# Designing a minibinder for an Actinomycetes polyketide cyclase

The target is a polyketide cyclase from Actinomycetes.

Target sequence: MRPGLLARTARLLDGSLTLRAHGGVDAATAWRRYDELALWPRWAPHLRRVDSDAATLTAGGRGRVRGPFGVTARFAVVAVDHDRRRWTWRVRSGPLAVVLEHGVDRGPDGAGSRTWLTMRGPYPALLGYAPLAWWALHRLVSRPRLPGTAA

Starting binder: QDDDDDIEIFIDDDGDFTFVISADFLERLLNNHDDLEKLLRIFAVGNFFFADAFLKNDDDDDEDLEAFNRMWQAIVQILLALYRAARRRRR

Folding the sequences together gives this model.
Amino acid sequence: MRPGLLARTARLLDGSLTLRAHGGVDAATAWRRYDELALWPRWAPHLRRVDSDAATLTAGGRGRVRGPFGVTARFAVVAVDHDRRRWTWRVRSGPLAVVLEHGVDRGPDGAGSRTWLTMRGPYPALLGYAPLAWWALHRLVSRPRLPGTAA
Amino acid sequence: QDDDDDIEIFIDDDGDFTFVISADFLERLLNNHDDLEKLLRIFAVGNFFFADAFLKNDDDDDEDLEAFNRMWQAIVQILLALYRAARRRRR
């Protein structure tokens, strides 16, 4: 089921935007913070609640994220590669749809971590989200401990 | 290959944001005055709402909130400069 009426404007609004952050959290811990959905509100300041049919990143997994002001978005996890520490998901909120690709790499000399997020979708939505998304990435790689994490 | 993005944003060690915008995307923005105006309105309204939403975070987030505000303001300043440049091209 595809509305064909939106095709004429998608070309003018399409864009891609990449955010990068690095910090002292080791790569395995940073990846776990992506992989365990219950942790998302602990490092992503704009996410108040995550509801999903899976507790960890699972290809085909679906759910909903809830933020401030009652903002809600539905998501589907497209792909997860635990060995390369990459994952892709699709997020929709009303007429807005964005595809997001994430990765985690080791920092220089194996210390700490680097994370990135490449978003594809309408560039006004990408620019509007970028400060919140960057803030979340920064916390994911820079906060040494999350409250309530196992021990 | 990863450098084919329209926009790349990262922060240096001094806390300054760097925006890399492809030449093709820059021309798209400069030729679309109405789109720039819409973006400016979105960011002007959003600034007030986001500031209130994040005041409820605990004190551990103050440095992160300052970085967020700097990025927001940097985007506003870039959009304003592009908007003024785009208006000059239309005349």
């Amino acid at each position: 089921m595809r509305p064909g009426l939106l095709a004429r404007t998608a070309r003018l609004l399409d864009g891609s935007l990449t955010l990068r952050a690095h910090g002292g959290v080791d790569a395995a811990t940073a990846w776990r913070r992506y992989d365990e959905l219950a942790l998302w509100p602990r490092w992503a300041p704009h996410l108040r609640r995550v509801d999903s049919d899976a507790a960890t990143l699972t290809a085909g997994g679906r759910g909903r994220v809830r933020g401030p002001f009652g903002v809600t978005a539905r998501f589907a996890v497209v792909a997860v590669d635990h060995d390369r520490r990459r994952w892709t998901w699709r997020v929709r909120s009303g007429p807005l749809a964005v595809v997001l690709e994430h990765g985690v790499d080791r920092g220089p000399d194996g210390a700490g971590s680097r994370t990135w997020l490449t978003m594809r979708g309408p560039y006004p939505a990408l620019l509007g989200y970028a400060p919140l998304a960057w803030w979340a990435l920064h916390r994911l790689v820079s906060r040494p401990r999350l409250p309530g994490t196992a021990a | 290959q990863d450098d084919d993005d329209d926009i790349e944003i990262f922060i240096d060690d001094d806390g300054d944001f760097t925006f890399v915008i492809s030449a093709d995307f820059l021309e798209r923005l400069l030729n679309n005055h109405d789109d720039l105006e819409k973006l400016l309105r979105i960011f002007a309204v959003g600034n007030f709402f986001f500031a209130d939403a994040f005041l409820k975070n605990d004190d551990d987030d103050d440095e992160d909130l300052e970085a967020f505000n700097r990025m927001w303001q940097a985007i506003v300043q870039i959009l304003l400069a592009l908007y003024r440049a785009a208006r000059r091209r239309r005349r």

Every structure and outcome here is a computed prediction, with no laboratory measurement behind it.

## The binder's first strand

Q: With Ile11Leu, would the binder be expected to hold the target more firmly?

A: Yes, the prediction is a firmer hold, and this mutant becomes the working design. Both isoleucine and leucine at this strand position lie against the target's Trp134, while elsewhere a salt bridge from binder Asp60 to target Arg143 disappears. These contacts do not explain the gain, though leucine's different branching may fit the ring better.

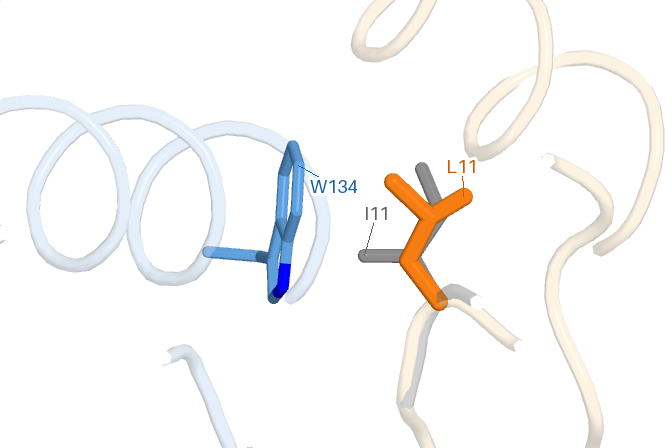
Ile11Leu beside target Trp134, with the old side chain in gray, the new one in orange and target residues in blue. Dashes in these pictures mark polar contacts in a single prediction; a bond that most other predictions lack is treated as absent in the text.

Q: Glu8Trp: keep or toss, going by predicted binding?

A: Toss; modelled binding worsens. The binder's Glu8 rests against target Arg20 and forms a salt bridge with it. Tryptophan touches Arg20 and nearby Thr18 but has no charge to offer. The cost could come from the lost charge pair, the bulky ring or both.

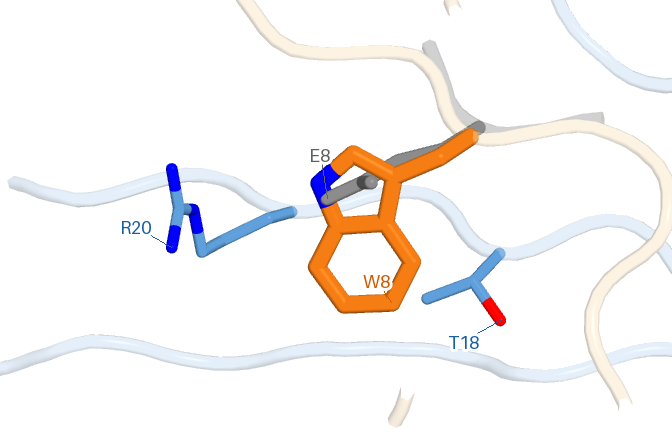
Glu8Trp with target Thr18 and Arg20.

## The helical surfaces

Q: Is the mutant with Phe50Gln, Asp52Trp and Leu79Phe predicted to bind less well than the working design?

A: Yes, far less well, and it is dropped. The model cannot place this binder reliably, so there are no new contacts to read. Of the original residues, only Phe50 in the second helix consistently meets the target, at Leu132. Making that hydrophobic contact polar is a plausible cause, but the larger rings at binder positions 52 and 79 could also disturb the fold.

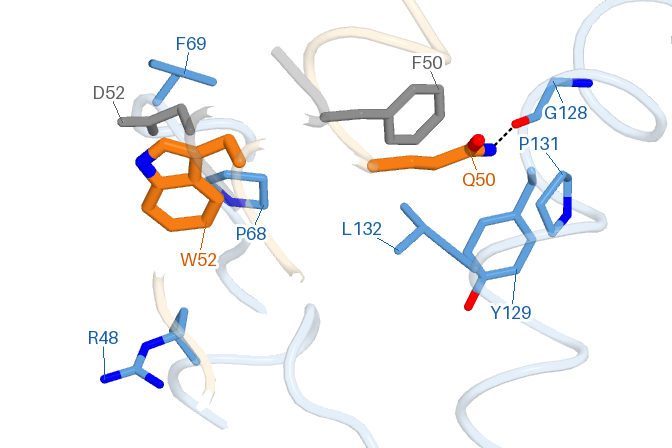
Phe50Gln and Asp52Trp near target Pro68, Phe69, Pro131 and Leu132.

Q: True or false: Leu39Ile strengthens predicted binding.

A: False; it is essentially unchanged, and leucine stays. Either side chain, projecting from the binder's second helix, covers target Tyr123 and Pro124, so this patch seems to accept both hydrophobic shapes. The bridge from binder Asp60 to target Arg143 returns without evident benefit.

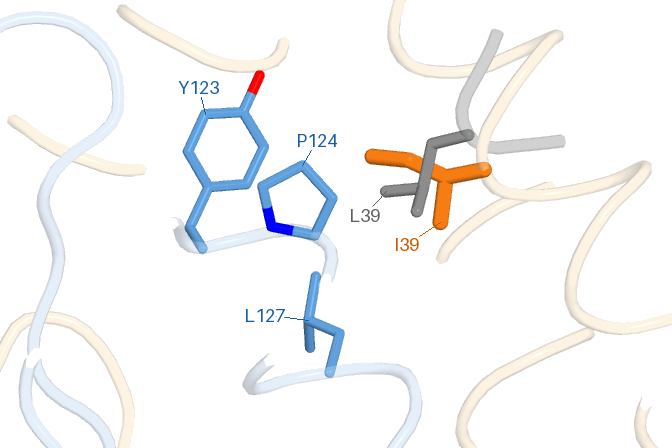
Leu39Ile with target Tyr123, Pro124 and Leu127.

Q: Would Met71Leu give the binder a firmer modelled grip?

A: No, about the same grip, so the working design is unchanged. Leucine takes over methionine's contacts from the third helix to target Pro131 and Trp134, as might be expected of a similarly sized nonpolar residue. Binder Asp35 gains a hydrogen bond to target Tyr123, and the Asp60 bridge reappears, again with no clear payoff.

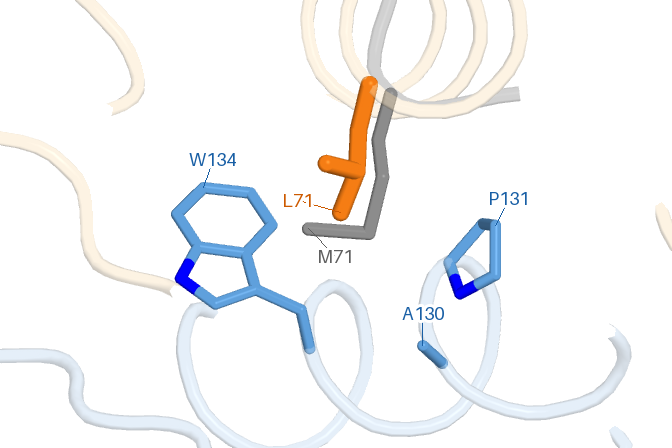
Met71Leu with target Ala130, Pro131 and Trp134.

Q: Arg28Ile with Phe43Pro: keep or toss, as far as the predictions go?

A: Toss; computed binding is weaker. In the binder's first helix, Arg28 hydrogen-bonds to the backbone of target Asp14, whereas isoleucine simply leans on target Arg11 and Leu12. In the second helix, Phe43 lies over target Leu127 and Gly128, and proline loses both. Proline also tends to disrupt helices, making it the likelier culprit, although the two effects are not separated.

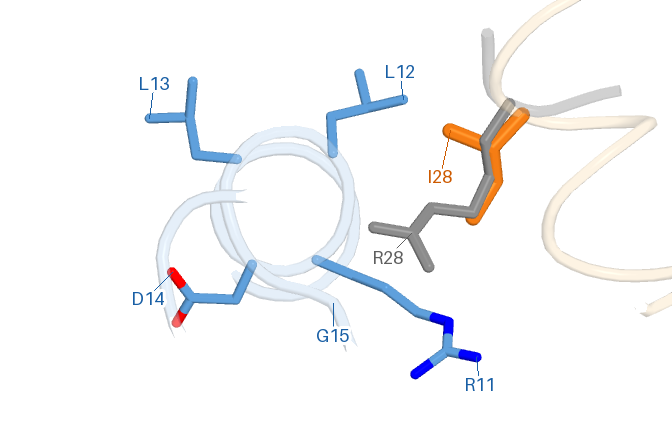
Arg28Ile beside the target segment from Arg11 to Gly15.

## The N-terminal segment and contacts beyond it

Q: Does the Asp5Ser mutant bind less well than the working design in the model?

A: No, it is predicted to bind better, and Ser5 is carried forward. This residue sits in the loop leading into the binder's first strand. Serine preserves aspartate's hydrogen bond to target Thr18 and adds contact with Leu17. A small, neutral side chain probably settles more easily beside that leucine than a charged one.

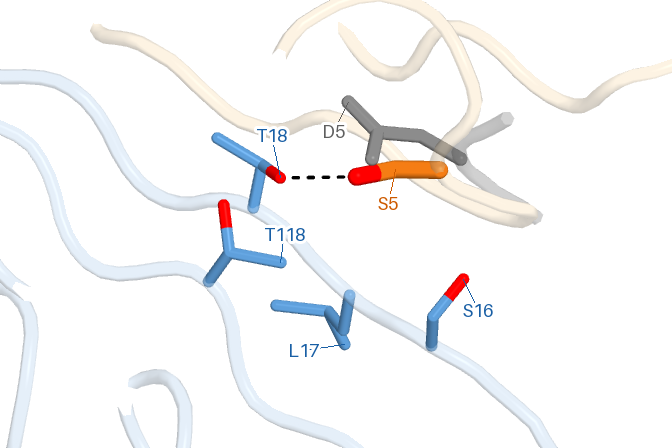
Asp5Ser with target Ser16, Leu17, Thr18 and Thr118.

Q: True or false: Glu8Tyr, Arg28Leu and Phe68Met together improve computed binding.

A: False; it stays about level, and none is kept. Binder Tyr8 trades the salt bridge with target Arg20 for contact with Thr18 and Arg20. Binder Leu28 gives up arginine's hydrogen bonds to the backbone of target Arg11, Leu12 and Asp14, and only grazes Leu12. In the third helix, Met68 retains phenylalanine's contacts with target Pro131 and Leu132 and also reaches Trp135.

Gains and losses may cancel here. Even so, neither Glu8 nor Arg28 looks indispensable, which suggests that the lost salt bridge is not the whole story for Glu8Trp.

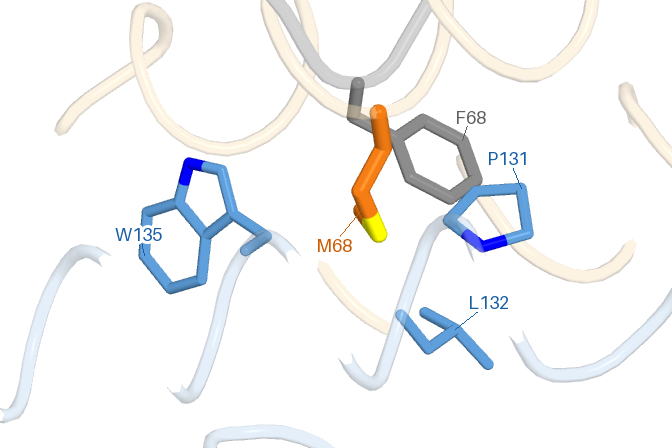
Phe68Met with target Pro131, Leu132 and Trp135.

Q: Would the binder be expected to hold on more tightly with Gln1Ser?

A: No, about as tightly as before, and glutamine remains. Neither residue makes lasting contact with the target from the tip of the binder's N-terminal loop, so exchanging one polar side chain for another probably matters little.

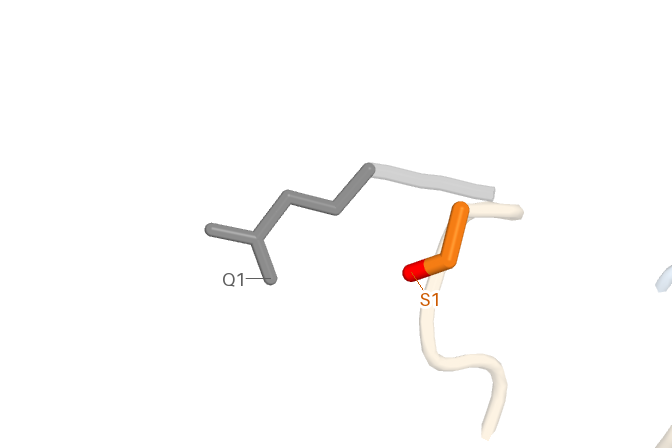
Gln1Ser, with the old binder overlaid on the new pose and no target residue near enough to draw.

Q: Ile9Met with Asp64Glu: keep or toss, judging by modelled binding?

A: Toss; the prediction worsens. Binder Ile9 pairs its backbone with target Thr18 and Arg20 and sets its side chain against Leu17 and Leu19. Methionine preserves the pairing and the Leu19 contact but exchanges Leu17 for Ala130. In the third helix, Glu64 keeps aspartate's contact with target Trp135 and bridge to Arg143, and adds His138.

Elsewhere, binder Phe17 leaves target Trp134 and binder Met71 leaves Ala130, while binder Asp35 settles against target Tyr123. Isoleucine's branching suits strands, so its loss may be the problem, but neither substitution is tested alone.

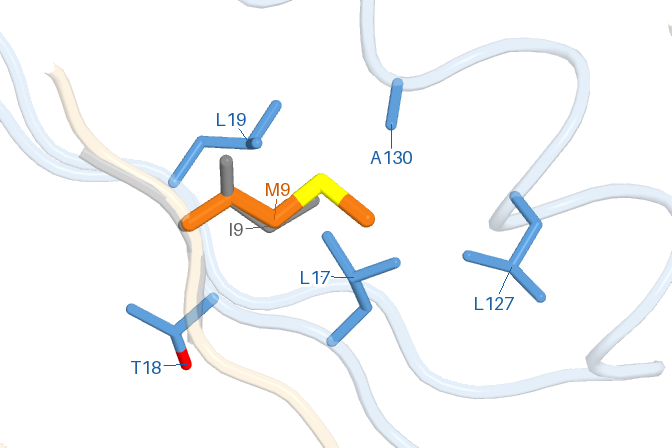
Ile9Met with target Leu17, Thr18, Leu19, Leu127 and Ala130.

## Along the target's Tyr123 to Arg143 stretch

Q: Is the mutant carrying Asp35Gly, Asp64Glu and Met71Leu expected to bind less well than the working design?

A: No, it is predicted to bind better, and all three substitutions enter the working design. Binder Asp35, in the second helix, only brushes target Tyr123, and glycine lets that contact go. Binder Leu71 stays on target Pro131 and Trp134 while losing Ala130. Binder Glu64 keeps the Trp135 contact and Arg143 bridge, and adds a hydrogen bond to target Trp135, contact with His138 and Arg139, and a salt bridge to Arg139.

Glutamate's longer reach toward the arginines is an appealing explanation, especially as Met71Leu alone makes little difference earlier. However, Glu64 also appears in the weaker Ile9Met mutant, and Gly35 is never tested alone, so the credit belongs to the combination.

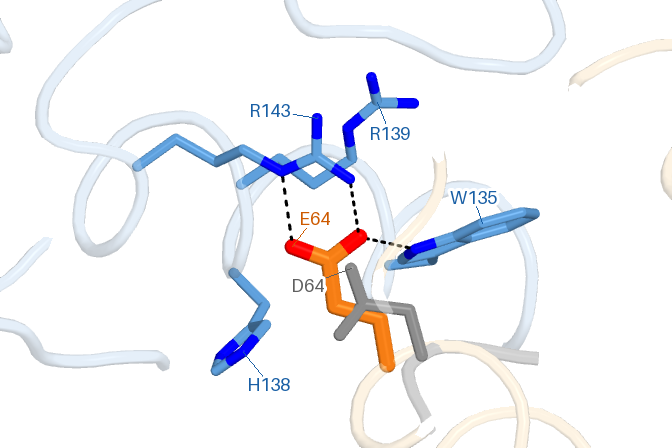
Asp64Glu with target Trp135, His138, Arg139 and Arg143.

Q: True or false: combining Glu8Gln, Ile9Asp and Phe43Tyr strengthens binding in the model.

A: False; predicted binding is much weaker, and the mutant is discarded. No trustworthy arrangement of the complex emerges, so only the old contacts offer clues. Binder Gln8 cannot form a salt bridge with target Arg20, Asp9 puts a charge where isoleucine meets target Leu17 and Leu19, and Tyr43 adds a hydroxyl to the ring facing target Leu127 and Gly128. The charge among leucines seems the most damaging, though any of the three may contribute.

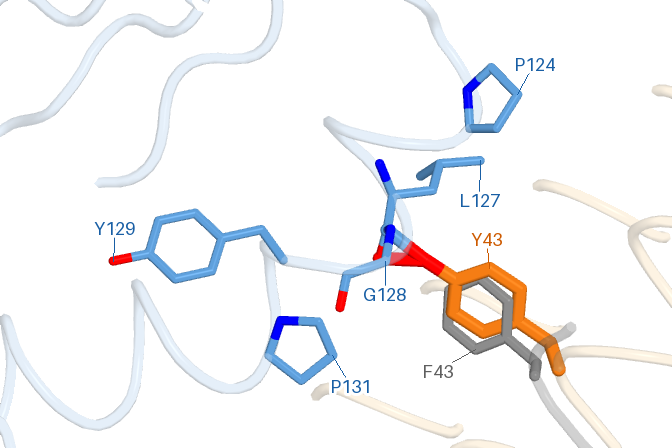
Phe43Tyr near target Pro124, Leu127, Gly128, Tyr129 and Pro131.

Q: With Trp72Tyr, would the modelled hold on the target be firmer?

A: No, much the same, and tryptophan stays. Both rings meet target Pro131 from the binder's third helix. Aromatic faces pair well with proline, and the smaller ring appears to be enough.

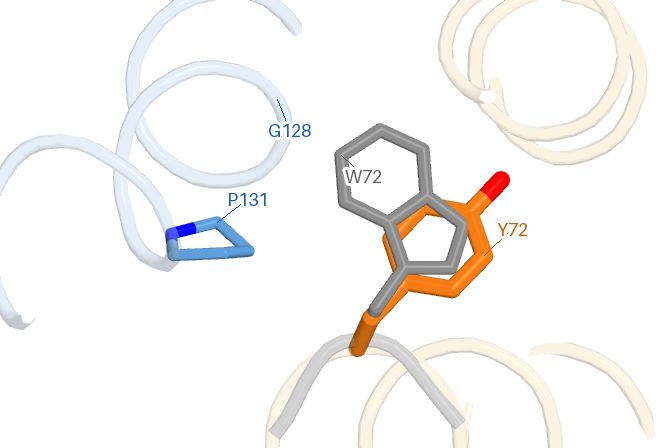
Trp72Tyr with target Gly128 and Pro131.

## Around the target's Pro68 and Phe69 loop

Q: Asp52Arg: keep or toss, for predicted binding?

A: Either, since the prediction hardly moves; the working design retains aspartate. Neither side chain engages the target consistently from this spot in the second helix, which may be why reversing the charge is tolerated. Its neighbours shift without net benefit: binder Ala53 meets target Phe69, and binder Phe54 leaves target Trp135 for His46 and Pro68.

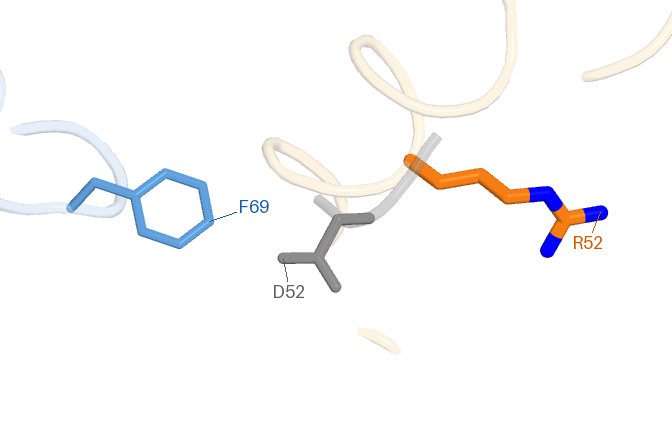
Asp52Arg near target Phe69.

Q: Does the mutant with Asp6Pro, Leu39Glu and Ala53Leu bind less well, according to the model?

A: Yes, predicted binding falls sharply, and none of these is kept. Binder Asp6, just ahead of the first strand, touches target Gly15 and hydrogen-bonds with Ser16 through both backbone and side chain. Proline, which has no backbone NH, merely touches Ser16. Binder Ile7 also loses its pairing with target Ser16 and its contact with Leu127, although binder Ser5 picks up a hydrogen bond to Ser16. Binder Arg28 exchanges its bond to target Asp14 for contact with Leu12.

Binder Glu39 leaves target Tyr123 and brings a charge against nonpolar Pro124 and Leu127. Binder Leu53 reaches target Phe69, where alanine has no regular partner. The frayed strand pairing and misplaced charge probably outweigh any benefit from that contact.

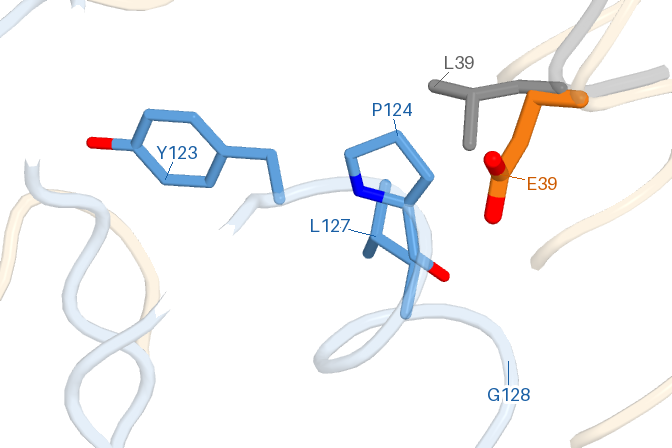
Leu39Glu with target Tyr123, Pro124, Leu127 and Gly128.

Q: True or false: Ala53Val with Ala67Leu strengthens predicted binding.

A: True; it improves, and both are carried forward. In the binder's second helix, Val53 reaches target Pro68, which alanine does not reliably touch. In the third helix, Leu67 keeps alanine's contact with target Trp134 and extends to His138. Both larger side chains plausibly fill space at the interface, though their separate contributions are unknown.

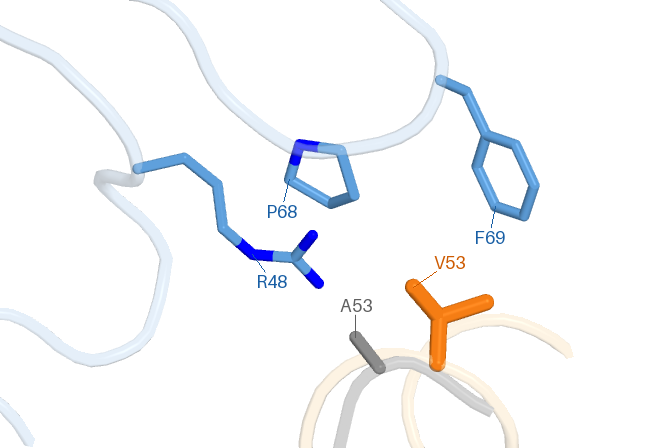
Ala53Val with target Arg48, Pro68 and Phe69.

## The whole interface

The best design overall is this last mutant, which carries Asp5Ser, Ile11Leu, Asp35Gly, Ala53Val, Asp64Glu, Ala67Leu and Met71Leu. It is predicted to bind far better than the starting binder, and its interface is modelled with confidence.

Final binder: QDDDSDIEIFLDDDGDFTFVISADFLERLLNNHDGLEKLLRIFAVGNFFFADVFLKNDDDDDEELELFNRLWQAIVQILLALYRAARRRRR

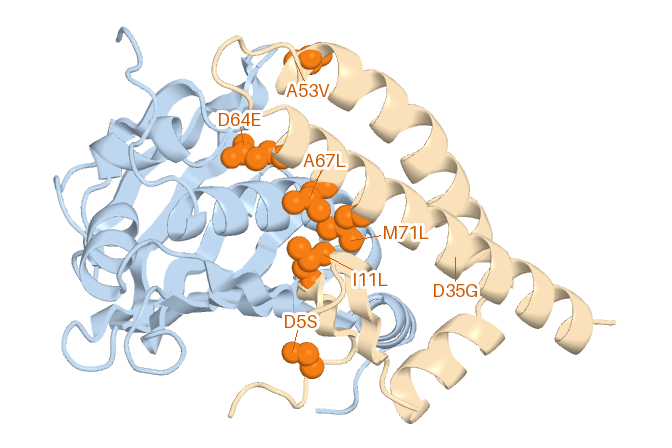
The final complex, with the target in pale blue, the binder in pale orange and side chains that differ from the start as orange spheres.

The predictions favor a binder that pairs its backbone with the target strand from Ser16 to Arg20. Binder Asp6, Ile7 and Ile9 make that pairing, with the isoleucines facing the target's leucines. Small, neutral serine is preferred to aspartate at binder position 5, and Glu8 complements target Arg20 without appearing essential.

They also favor a broad hydrophobic cover over the target's helical surface. Binder Phe25, Leu29, Leu39 and Phe43 cover target Tyr123 through Gly128. Binder Phe50, Phe68, Leu71, Ile75 and an aromatic ring at 72 gather around target Pro131 and Leu132, while Leu11, Phe17 and Leu67 meet target Trp134. At the margins, the favored combinations set binder Phe49 and Val53 against target Phe69 and Pro68, and the long acidic Glu64 between target Arg139 and Arg143.

The changes to avoid, inferred mostly from combined substitutions, are proline at binder positions 6 or 43, charged or polar residues at 9, 39 or 50, methionine at 9 and tryptophan at 8. The substitutions tried singly at binder positions 1 and 52, which make no lasting target contact, leave predicted binding about where it is.